The starting design is a nanobody directed at an HTH gntR-type domain-containing protein. All structures and binding outcomes here are computed predictions, and none has been measured. Residues are numbered sequentially along each chain.

Target: MIEQMRVDRSAPTLRELTLEKLRDAISQGFYRPGDRLIERTLCDQLGVSRTVVREVLRHLETEGLVETVAHSGPIVARLDPEQVQEIYEIRALLESEAARACAQLATPALMKQLREIRKEIEDAFDESDFRRVLAYTERFYEAMFAGGHKLMMHQVVKSLNGRINQLRSVTISSPGRGAESNREMNRLLSAIAKKDGDAAAAASLEHVRRAASIAMAALAEQESDQSA

Starting nanobody: EVQLVESGGGLVQPGGSLTLSCAASGFTFGPPFMAWYRQAPGKKRELVAGVLNLGFTNYMDSVKGRFTISRDNAKNSVYLQMNSLRAEDTAVYYCAALGKVGGRPYRTYWGQGTLVTVSS

This is the structural model for those sequences.
């Protein structure tokens, strides 16, 4: 009898833990699009061997979060403007429909949860704590999609969260964006509280459209021949 | 060769209207993003309005309800309808397009600018 070919998966491997840590750091903006991912620096920061770092970087490259540039080595993947536009189109379609359903199905318990999350986001903007803004924004959308019973739509949007959060990390630090974003999201929350599905969908769509234009303008400024 | 050619600038009284046009040529595919920026003397260039090739638009707060951006994807042209003009709208207006030439990476291309002066 071949020794039983069994895998005991009682705990994550060091590679799995390192992969999750680095994926999260990229998705939340610790490493920005175009940043070089230097193996020695990563070994020191993550507390793992070069072999583990290399394996993790190869895996992230297959996921599209890392790209290798000739003569420069691995970098955090830069987002193609056509991909960015399509990501925002997907967000617009799915998030506006989730907002509509959430408003139609909202309960007092859900409203309390959403208000609490909004307060955390507003406080994080006031403190310029953009990591916390990103984290609580994800929690807001998780609660909104769940409240609308749109869990499969949420899974589709979540599959893009790494790239979405890279874009958010660039845009949320823009002067005045925090106050503007808070007004947009408060319109959404008000529509949900009133159970106005059409107004909730419209508020969500306006927010996504505004975010898309800011993100594309930021990409345009980074890619300009006239930029220093 | 990429070219962005603005037109439609000029002198106008407060409350007046102008339409800016920008014709873009030389891109392999239609630019995913086209925009109007403006720069007043002594100020930073700022985004006035942007439009994605699938129609999503964005406006700076001070021009919402007064300005309308549109694009014609077949002509790679972008337009800015400016109504209810104010003295603070006085600036050089620049057309911008985030686009691609051949196999080269995406880059932002800028026109030479067109002057809009709003003065009584």
């Amino acid at each position: 009898m071949i020794e039983q070919m069994r895998v005991d998966r009682s705990a994550p491997t060091l590679r799995e833990l390192t992969l999750e840590k680095l994926r999260d750091a990229i998705s939340q903006g610790f490493y920005r699009p175009g940043d070089r991912l230097i193996e020695r620096t990563l070994c020191d920061q993550l507390g793992v061997s070069r072999t583990v770092v290399r394996e993790v970087l190869r895996h992230l490259e297959t996921e599209g979060l890392v790209e290798t540039v000739a003569h420069s080595g691995p970098i955090v993947a830069r987002l193609d403007p056509e991909q960015v536009q399509e990501i925002y189109e997907i967000r617009a379609l799915l998030e506006s429909e989730a907002a509509r359903a959430c408003a139609q199905l909202a309960t007092p318990a859900l409203m309390k949860q959403l208000r609490e999350i909004r307060k955390e986001i507003e406080d994080a903007f006031d403190e310029s704590d953009f990591r916390r803004v990103l984290a609580y924004t994800e929690r807001f959308y998780e609660a909104m999609f769940a409240g609308g019973h749109k869990l499969m739509m949420h899974q589709v949007v979540k599959s893009l969260n790494g790239r979405i959060n890279q874009l958010r990390s660039v845009t949320i630090s823009s002067p005045g964006r925090g106050a503007e974003s808070n007004r947009e999201m408060n319109r959404l929350l008000s529509a949900i509280a009133k159970k106005d599905g059409d107004a909730a969908a419209a508020a969500s769509l306006e927010h996504v459209r505004r975010a898309a234009s800011i993100a594309m303008a930021a990409l345009a400024e980074q890619e300009s021949d006239q930029s220093a | 060769e990429v070219q962005l050619v603005e037109s439609g600038g000029g002198l106008v009284q407060p409350g007046g209207s102008l339409t800016l046009s920008c014709a873009a040529s030389g891109f392999t595919f239609g630019p995913p993003f086209m925009a109007w920026y403006r720069q007043a003397p002594g100020k930073k260039r700022e985004l006035v309005a942007g439009v994605l090739n699938l129609g999503f638009t964005n406006y700076m707060d001070s021009v919402k309800g007064r300005f309308t951006i549109s694009r014609d994807n077949a002509k790679n042209s972008v337009y800015l309808q400016m109504n209810s003009l104010r003295a603070e709208d006085t600036a050089v207006y620049y057309c911008a397009a985030l686009g691609k030439v051949g196999g080269r990476p995406y880059r932002t291309y800028w026109g030479q600018g067109t002057l809009v002066t709003v003065s009584s």

The nanobody sits on a helical surface. Its Pro32 and Phe33 (CDR1) and Leu52 (CDR2) gather around target Met216. Further along CDR2, Leu54 meets target Glu89 and Phe56 meets target Arg209. In CDR3, Leu98 spans target Pro81, Ala220 and Glu223, while Tyr106 and Thr108 hydrogen-bond to target Glu82 and the Ala220 backbone, respectively.

## Round 1

The binder receives Y106L/R107Y, and the predicted outcome is a large decline in binding. In the parent, Tyr106 rests on target Pro81 and Glu82, whereas Arg107 only grazes target Glu223 and Asp225. The variant cannot be placed reliably. Leucine cannot make the hydrogen bond to Glu82, a plausible cause, though the mutations are not separated.

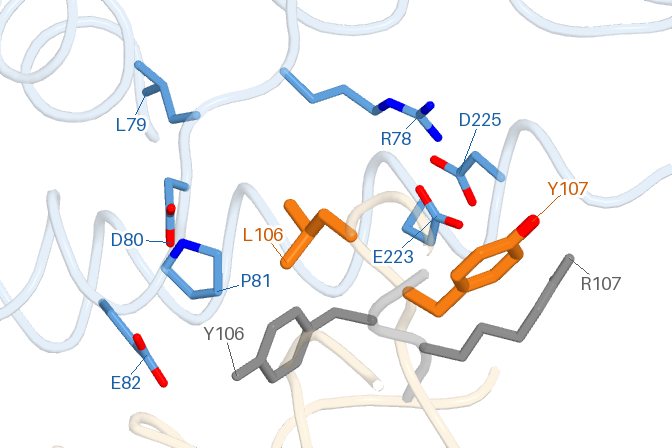
Y106L/R107Y, with old side chains in gray, new ones in orange, and target residues including Pro81, Glu82 and Glu223 in blue. Each close-up shows one of several predicted models, with close polar atoms joined by dashes; the text follows the consensus of the predictions, so the two can differ.

## Round 2

Under Y106L/R107S, the modelled interface becomes much weaker. Again no dependable pose emerges. A small polar residue at 107 fares as poorly as an aromatic one, which points to the shared loss of Tyr106.

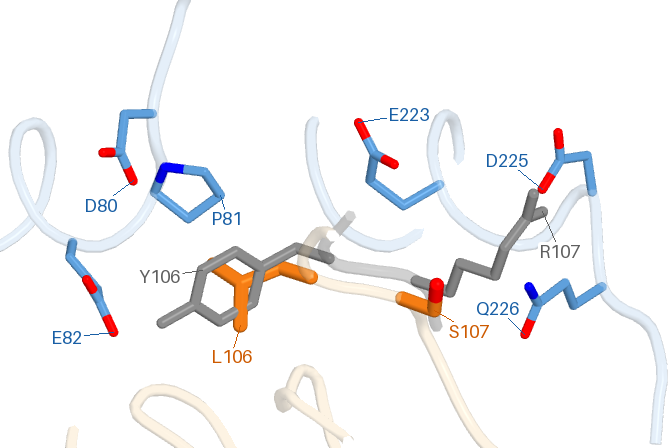
Y106L/R107S near target Pro81, Glu82, Glu223 and Asp225.

## Round 3

Once R107G is introduced, the predicted interaction persists essentially unaltered, and the parent is retained. Gly107 still brushes target Glu223 but no longer Asp225. The arginine appears dispensable, further implicating Y106L in the earlier declines.

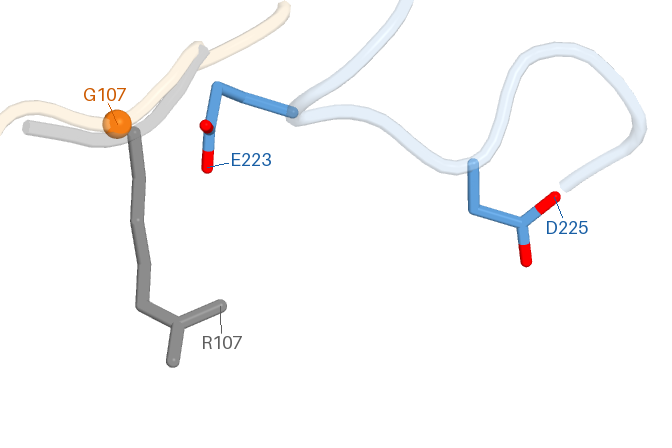
R107G beside target Glu223 and Asp225.

## Round 4

F33R is made in CDR1, and the computed outcome is a decline. The parent's Phe33 covers target Met216, Ala217 and Ala220, while the variant has no trustworthy placement. This nonpolar patch probably suits a ring better than a charged group that must shed water.

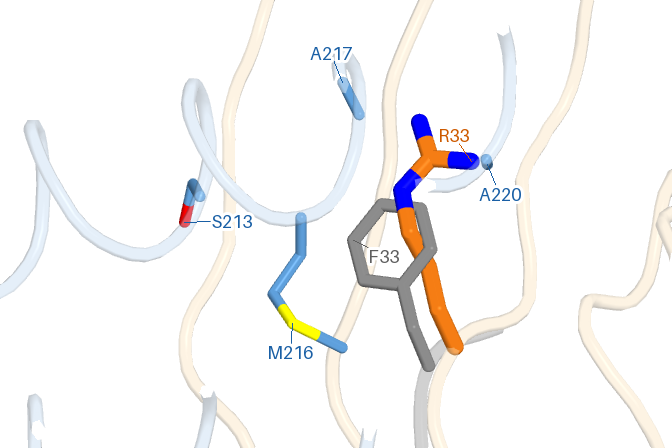
F33R with target Ser213, Met216, Ala217 and Ala220.

## Round 5

Under L52W/R107N, the interface is expected to weaken. Leu52 lies against target Met216 in the parent, and the variant's pose is uncertain. Since position 107 tolerates glycine, crowding by the bulky tryptophan is the likelier explanation, although it is not tested alone.

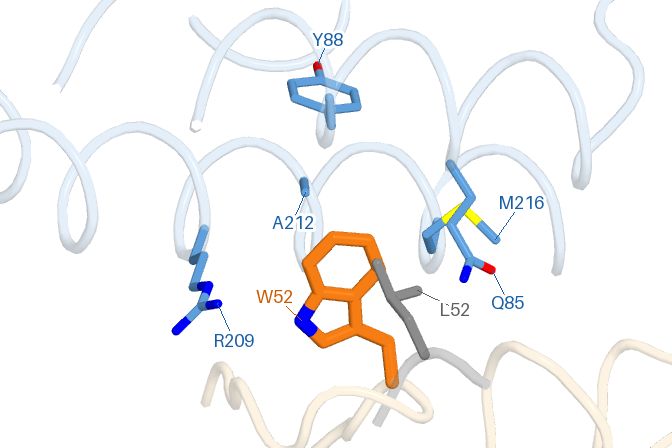
L52W among target Gln85, Tyr88, Ala212 and Met216.

## Round 6

Once L98S/R107G is introduced, the modelled interaction weakens sharply. No reliable pose remains. R107G alone is neutral, so the loss traces to L98S. A short, polar serine presumably cannot fill the space that leucine occupies between target Pro81, Ala220 and Glu223.

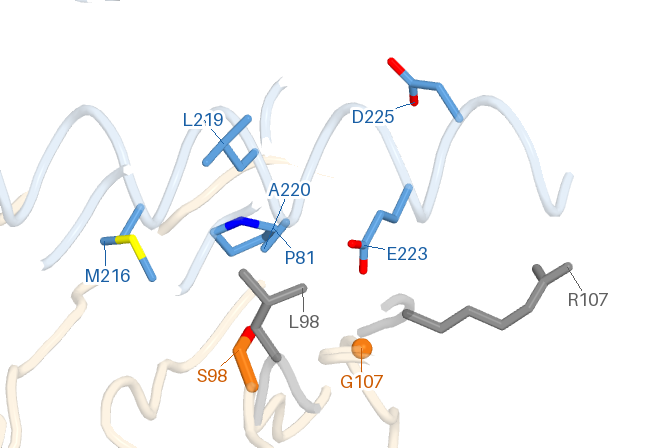
L98S/R107G near target Pro81, Ala220, Glu223 and Asp225.

## Round 7

The binder takes F33V/L98Y, and predicted binding declines steeply. Both parent residues touch target Ala220, and the variant's contacts cannot be assigned. Valine may cover too little of that helix, or the tyrosine hydroxyl may fit poorly in nonpolar surroundings, or both.

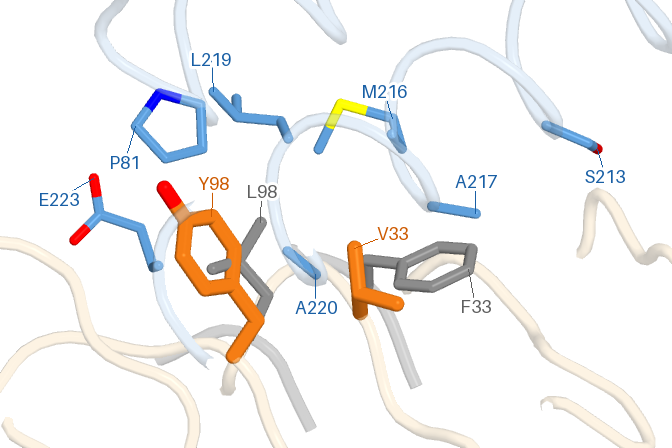
F33V/L98Y with target Pro81, Met216, Ala217 and Ala220.

## Round 8

Under T108A, the computed interface is about as strong as before, and the parent stays. Alanine gives up the hydrogen bond to the target's Ala220 backbone and the contact with Ser224, resting instead on Ala220 and Glu223. Binder Leu98 loses target Ala220, Tyr106 gains target Asp80, and Lys64 nears the like-charged target Arg210. The threonine's hydrogen bond seems inessential.

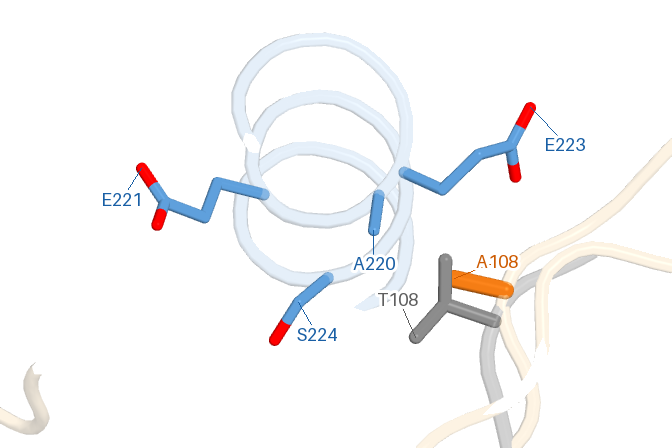
T108A beside target Ala220, Glu221, Glu223 and Ser224.

## Round 9

Once L98V/Y109F is introduced, the predicted interaction weakens. The variant is not placed with confidence. Binder Tyr109 has no steady target contact in the parent, so the shorter reach of Val98 toward target Pro81 and Ala220 is the more direct suspect.

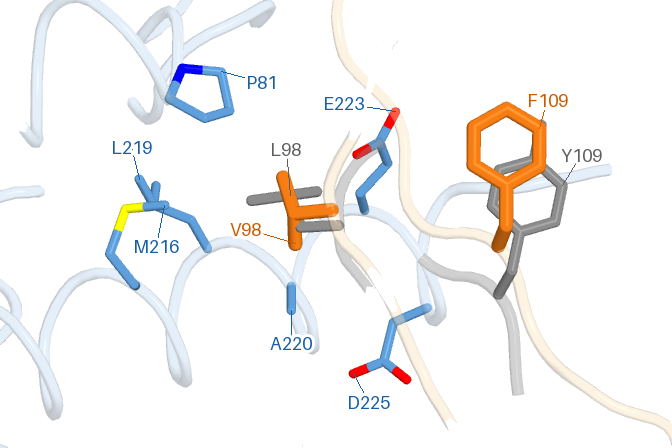
L98V/Y109F near target Pro81, Leu219, Ala220 and Glu223.

## Round 10

L98G/T108V is made in CDR3, and the expected outcome is a large decline. Glycine removes the side chain bridging target Pro81 and Ala220, valine removes the hydroxyl at 108, and the pose becomes unreliable. Because T108A tolerates losing that hydroxyl, the gap at 98 probably matters more.

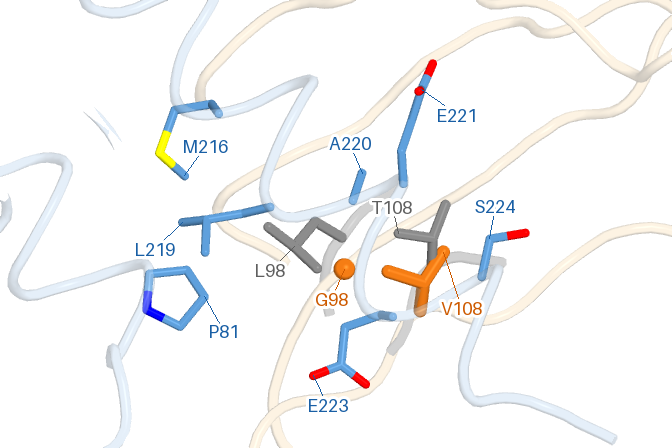
L98G/T108V with target Pro81, Ala220, Glu223 and Ser224.

## Round 11

Under L54I/F56Y, the modelled interface becomes stronger, and this variant becomes the parent. Ile54 keeps target Glu89 and adds Gln85. Tyr56 keeps target Arg209 and adds Ala212. Binder Tyr56 and Thr57 also gain backbone hydrogen bonds to target Ser213, while Thr108 loses its packing against target Ala220. CDR2 appears to seat more closely, though neither mutation can be credited alone.

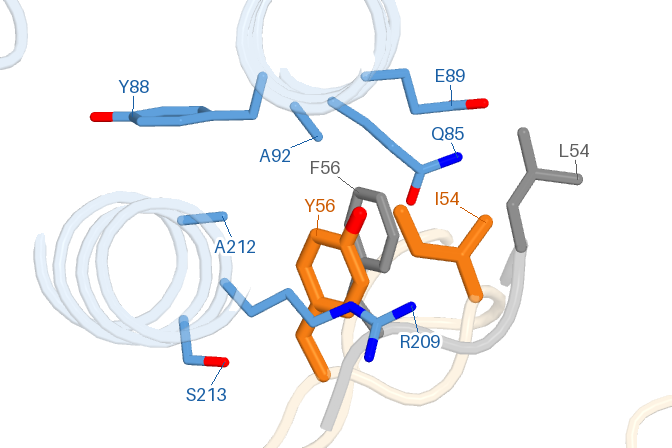
L54I/F56Y among target Gln85, Glu89, Arg209, Ala212 and Ser213.

## Round 12

Once F33N/Y106L is introduced, the computed interaction weakens greatly. In the parent, Phe33 covers the target's Met216 patch, and Tyr106 lies along target Asp80, Pro81 and Glu82. The variant lacks both rings and has no dependable pose. The revised CDR2 apparently cannot compensate.

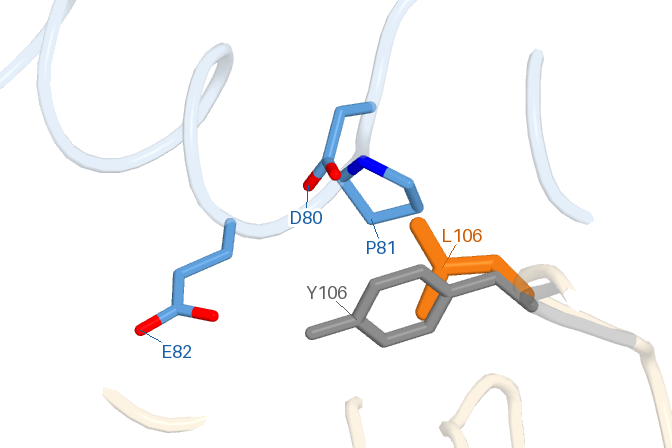
Y106L near target Asp80, Pro81 and Glu82, with the variant laid onto the parent's pose.

## Round 13

The binder receives Y56W, and the predicted outcome is an improvement that is carried forward. Trp56 retains target Arg209 and Ala212 and extends to Tyr88, Glu89 and Ala92. Its backbone hydrogen bond to target Ser213 disappears, while binder Asn58 gains a hydrogen bond to target Arg210. The larger ring probably helps by spanning both helical segments.

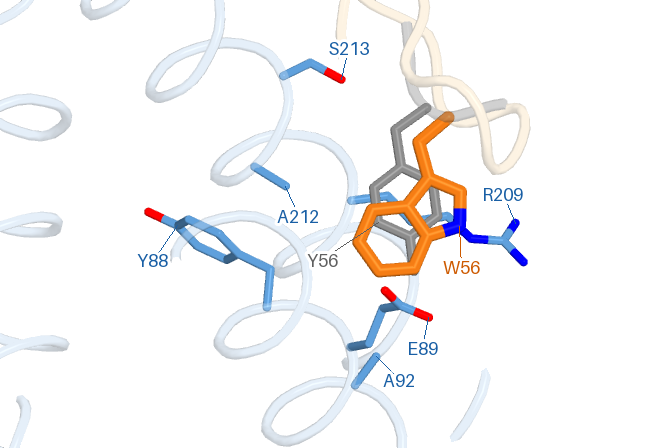
Y56W among target Tyr88, Glu89, Ala92, Arg209 and Ala212.

## Round 14

Under F33I/I54L, the interface is predicted to become much weaker. Ile33 holds target Met216 and Ala217 but loses Ala220. Leu54 meets target Gln85 and Glu89 just as isoleucine does, and binder Leu52 loses target Ser213. Removing the flat ring may matter, but these modest contact changes do not explain so large a drop.

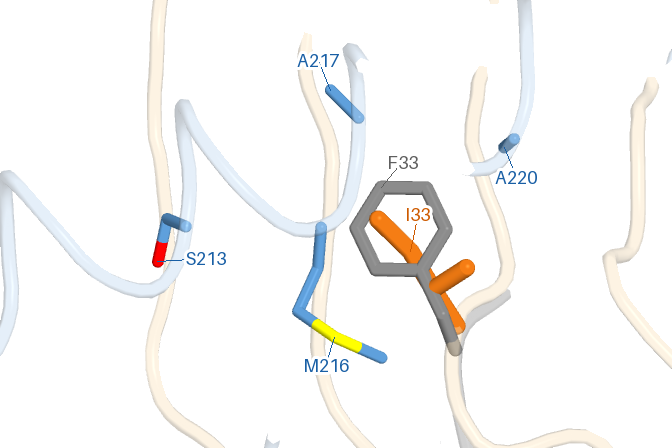
F33I with target Ser213, Met216, Ala217 and Ala220.

## Round 15

Once P32I/L98F is introduced, the modelled interaction strengthens, and both mutations are kept. Pro32 only skims target Pro81, Glu82, Gln85 and Met216, whereas Ile32 settles against them. Phe98 keeps leucine's partners and adds target Met216 and Leu219.

Elsewhere, binder Leu52 trades target Gln85 for Ala212. Binder Asn58 gains target Ile214 but loses its hydrogen bond to Arg210, and binder Lys64 approaches the like-charged target Arg183. Fuller nonpolar packing around Pro81 and Met216 plausibly explains the pair's gain.

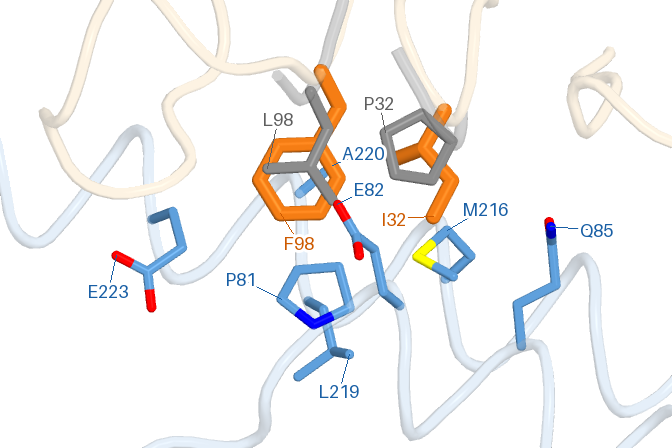
P32I/L98F among target Pro81, Glu82, Gln85, Met216 and Leu219.

## Final design and target preferences

The best design carries P32I/L54I/F56W/L98F. It has a confidently modelled interface and is predicted to bind far better than the start.

Final nanobody: EVQLVESGGGLVQPGGSLTLSCAASGFTFGPIFMAWYRQAPGKKRELVAGVLNIGWTNYMDSVKGRFTISRDNAKNSVYLQMNSLRAEDTAVYYCAAFGKVGGRPYRTYWGQGTLVTVSS

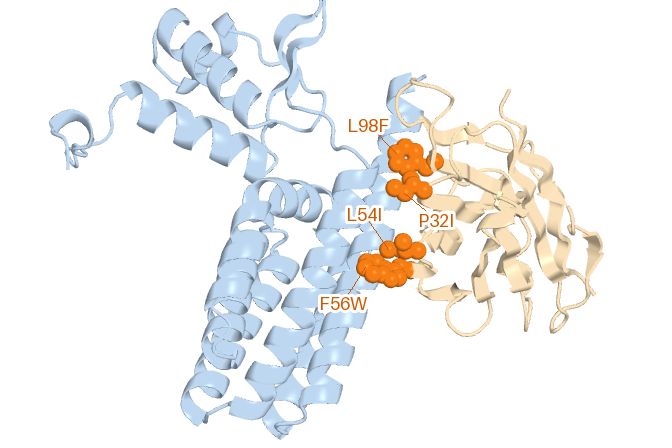
The final complex, with the target in pale blue, the binder in pale orange, and side chains that differ from the start as orange spheres.

The predictions favor a binder that covers the target's helices with well-fitted nonpolar and aromatic side chains. Tryptophan at binder position 56, reaching from target Tyr88 to Ala212, is the only individually isolated gain. Isoleucine at 32 and phenylalanine at 98 are favored together around target Pro81 and Met216. Isoleucine at 54 accompanies a gain, but its own share is unknown.

The predictions also favor keeping Phe33 on target Met216 and Ala217, and Tyr106 hydrogen-bonded to target Glu82. They disfavor a charge at 33, a small residue at 98 and, less certainly, smaller residues at 33 or tryptophan at 52. Positions 107 and 108 appear permissive, accepting glycine and alanine, respectively, with little predicted change.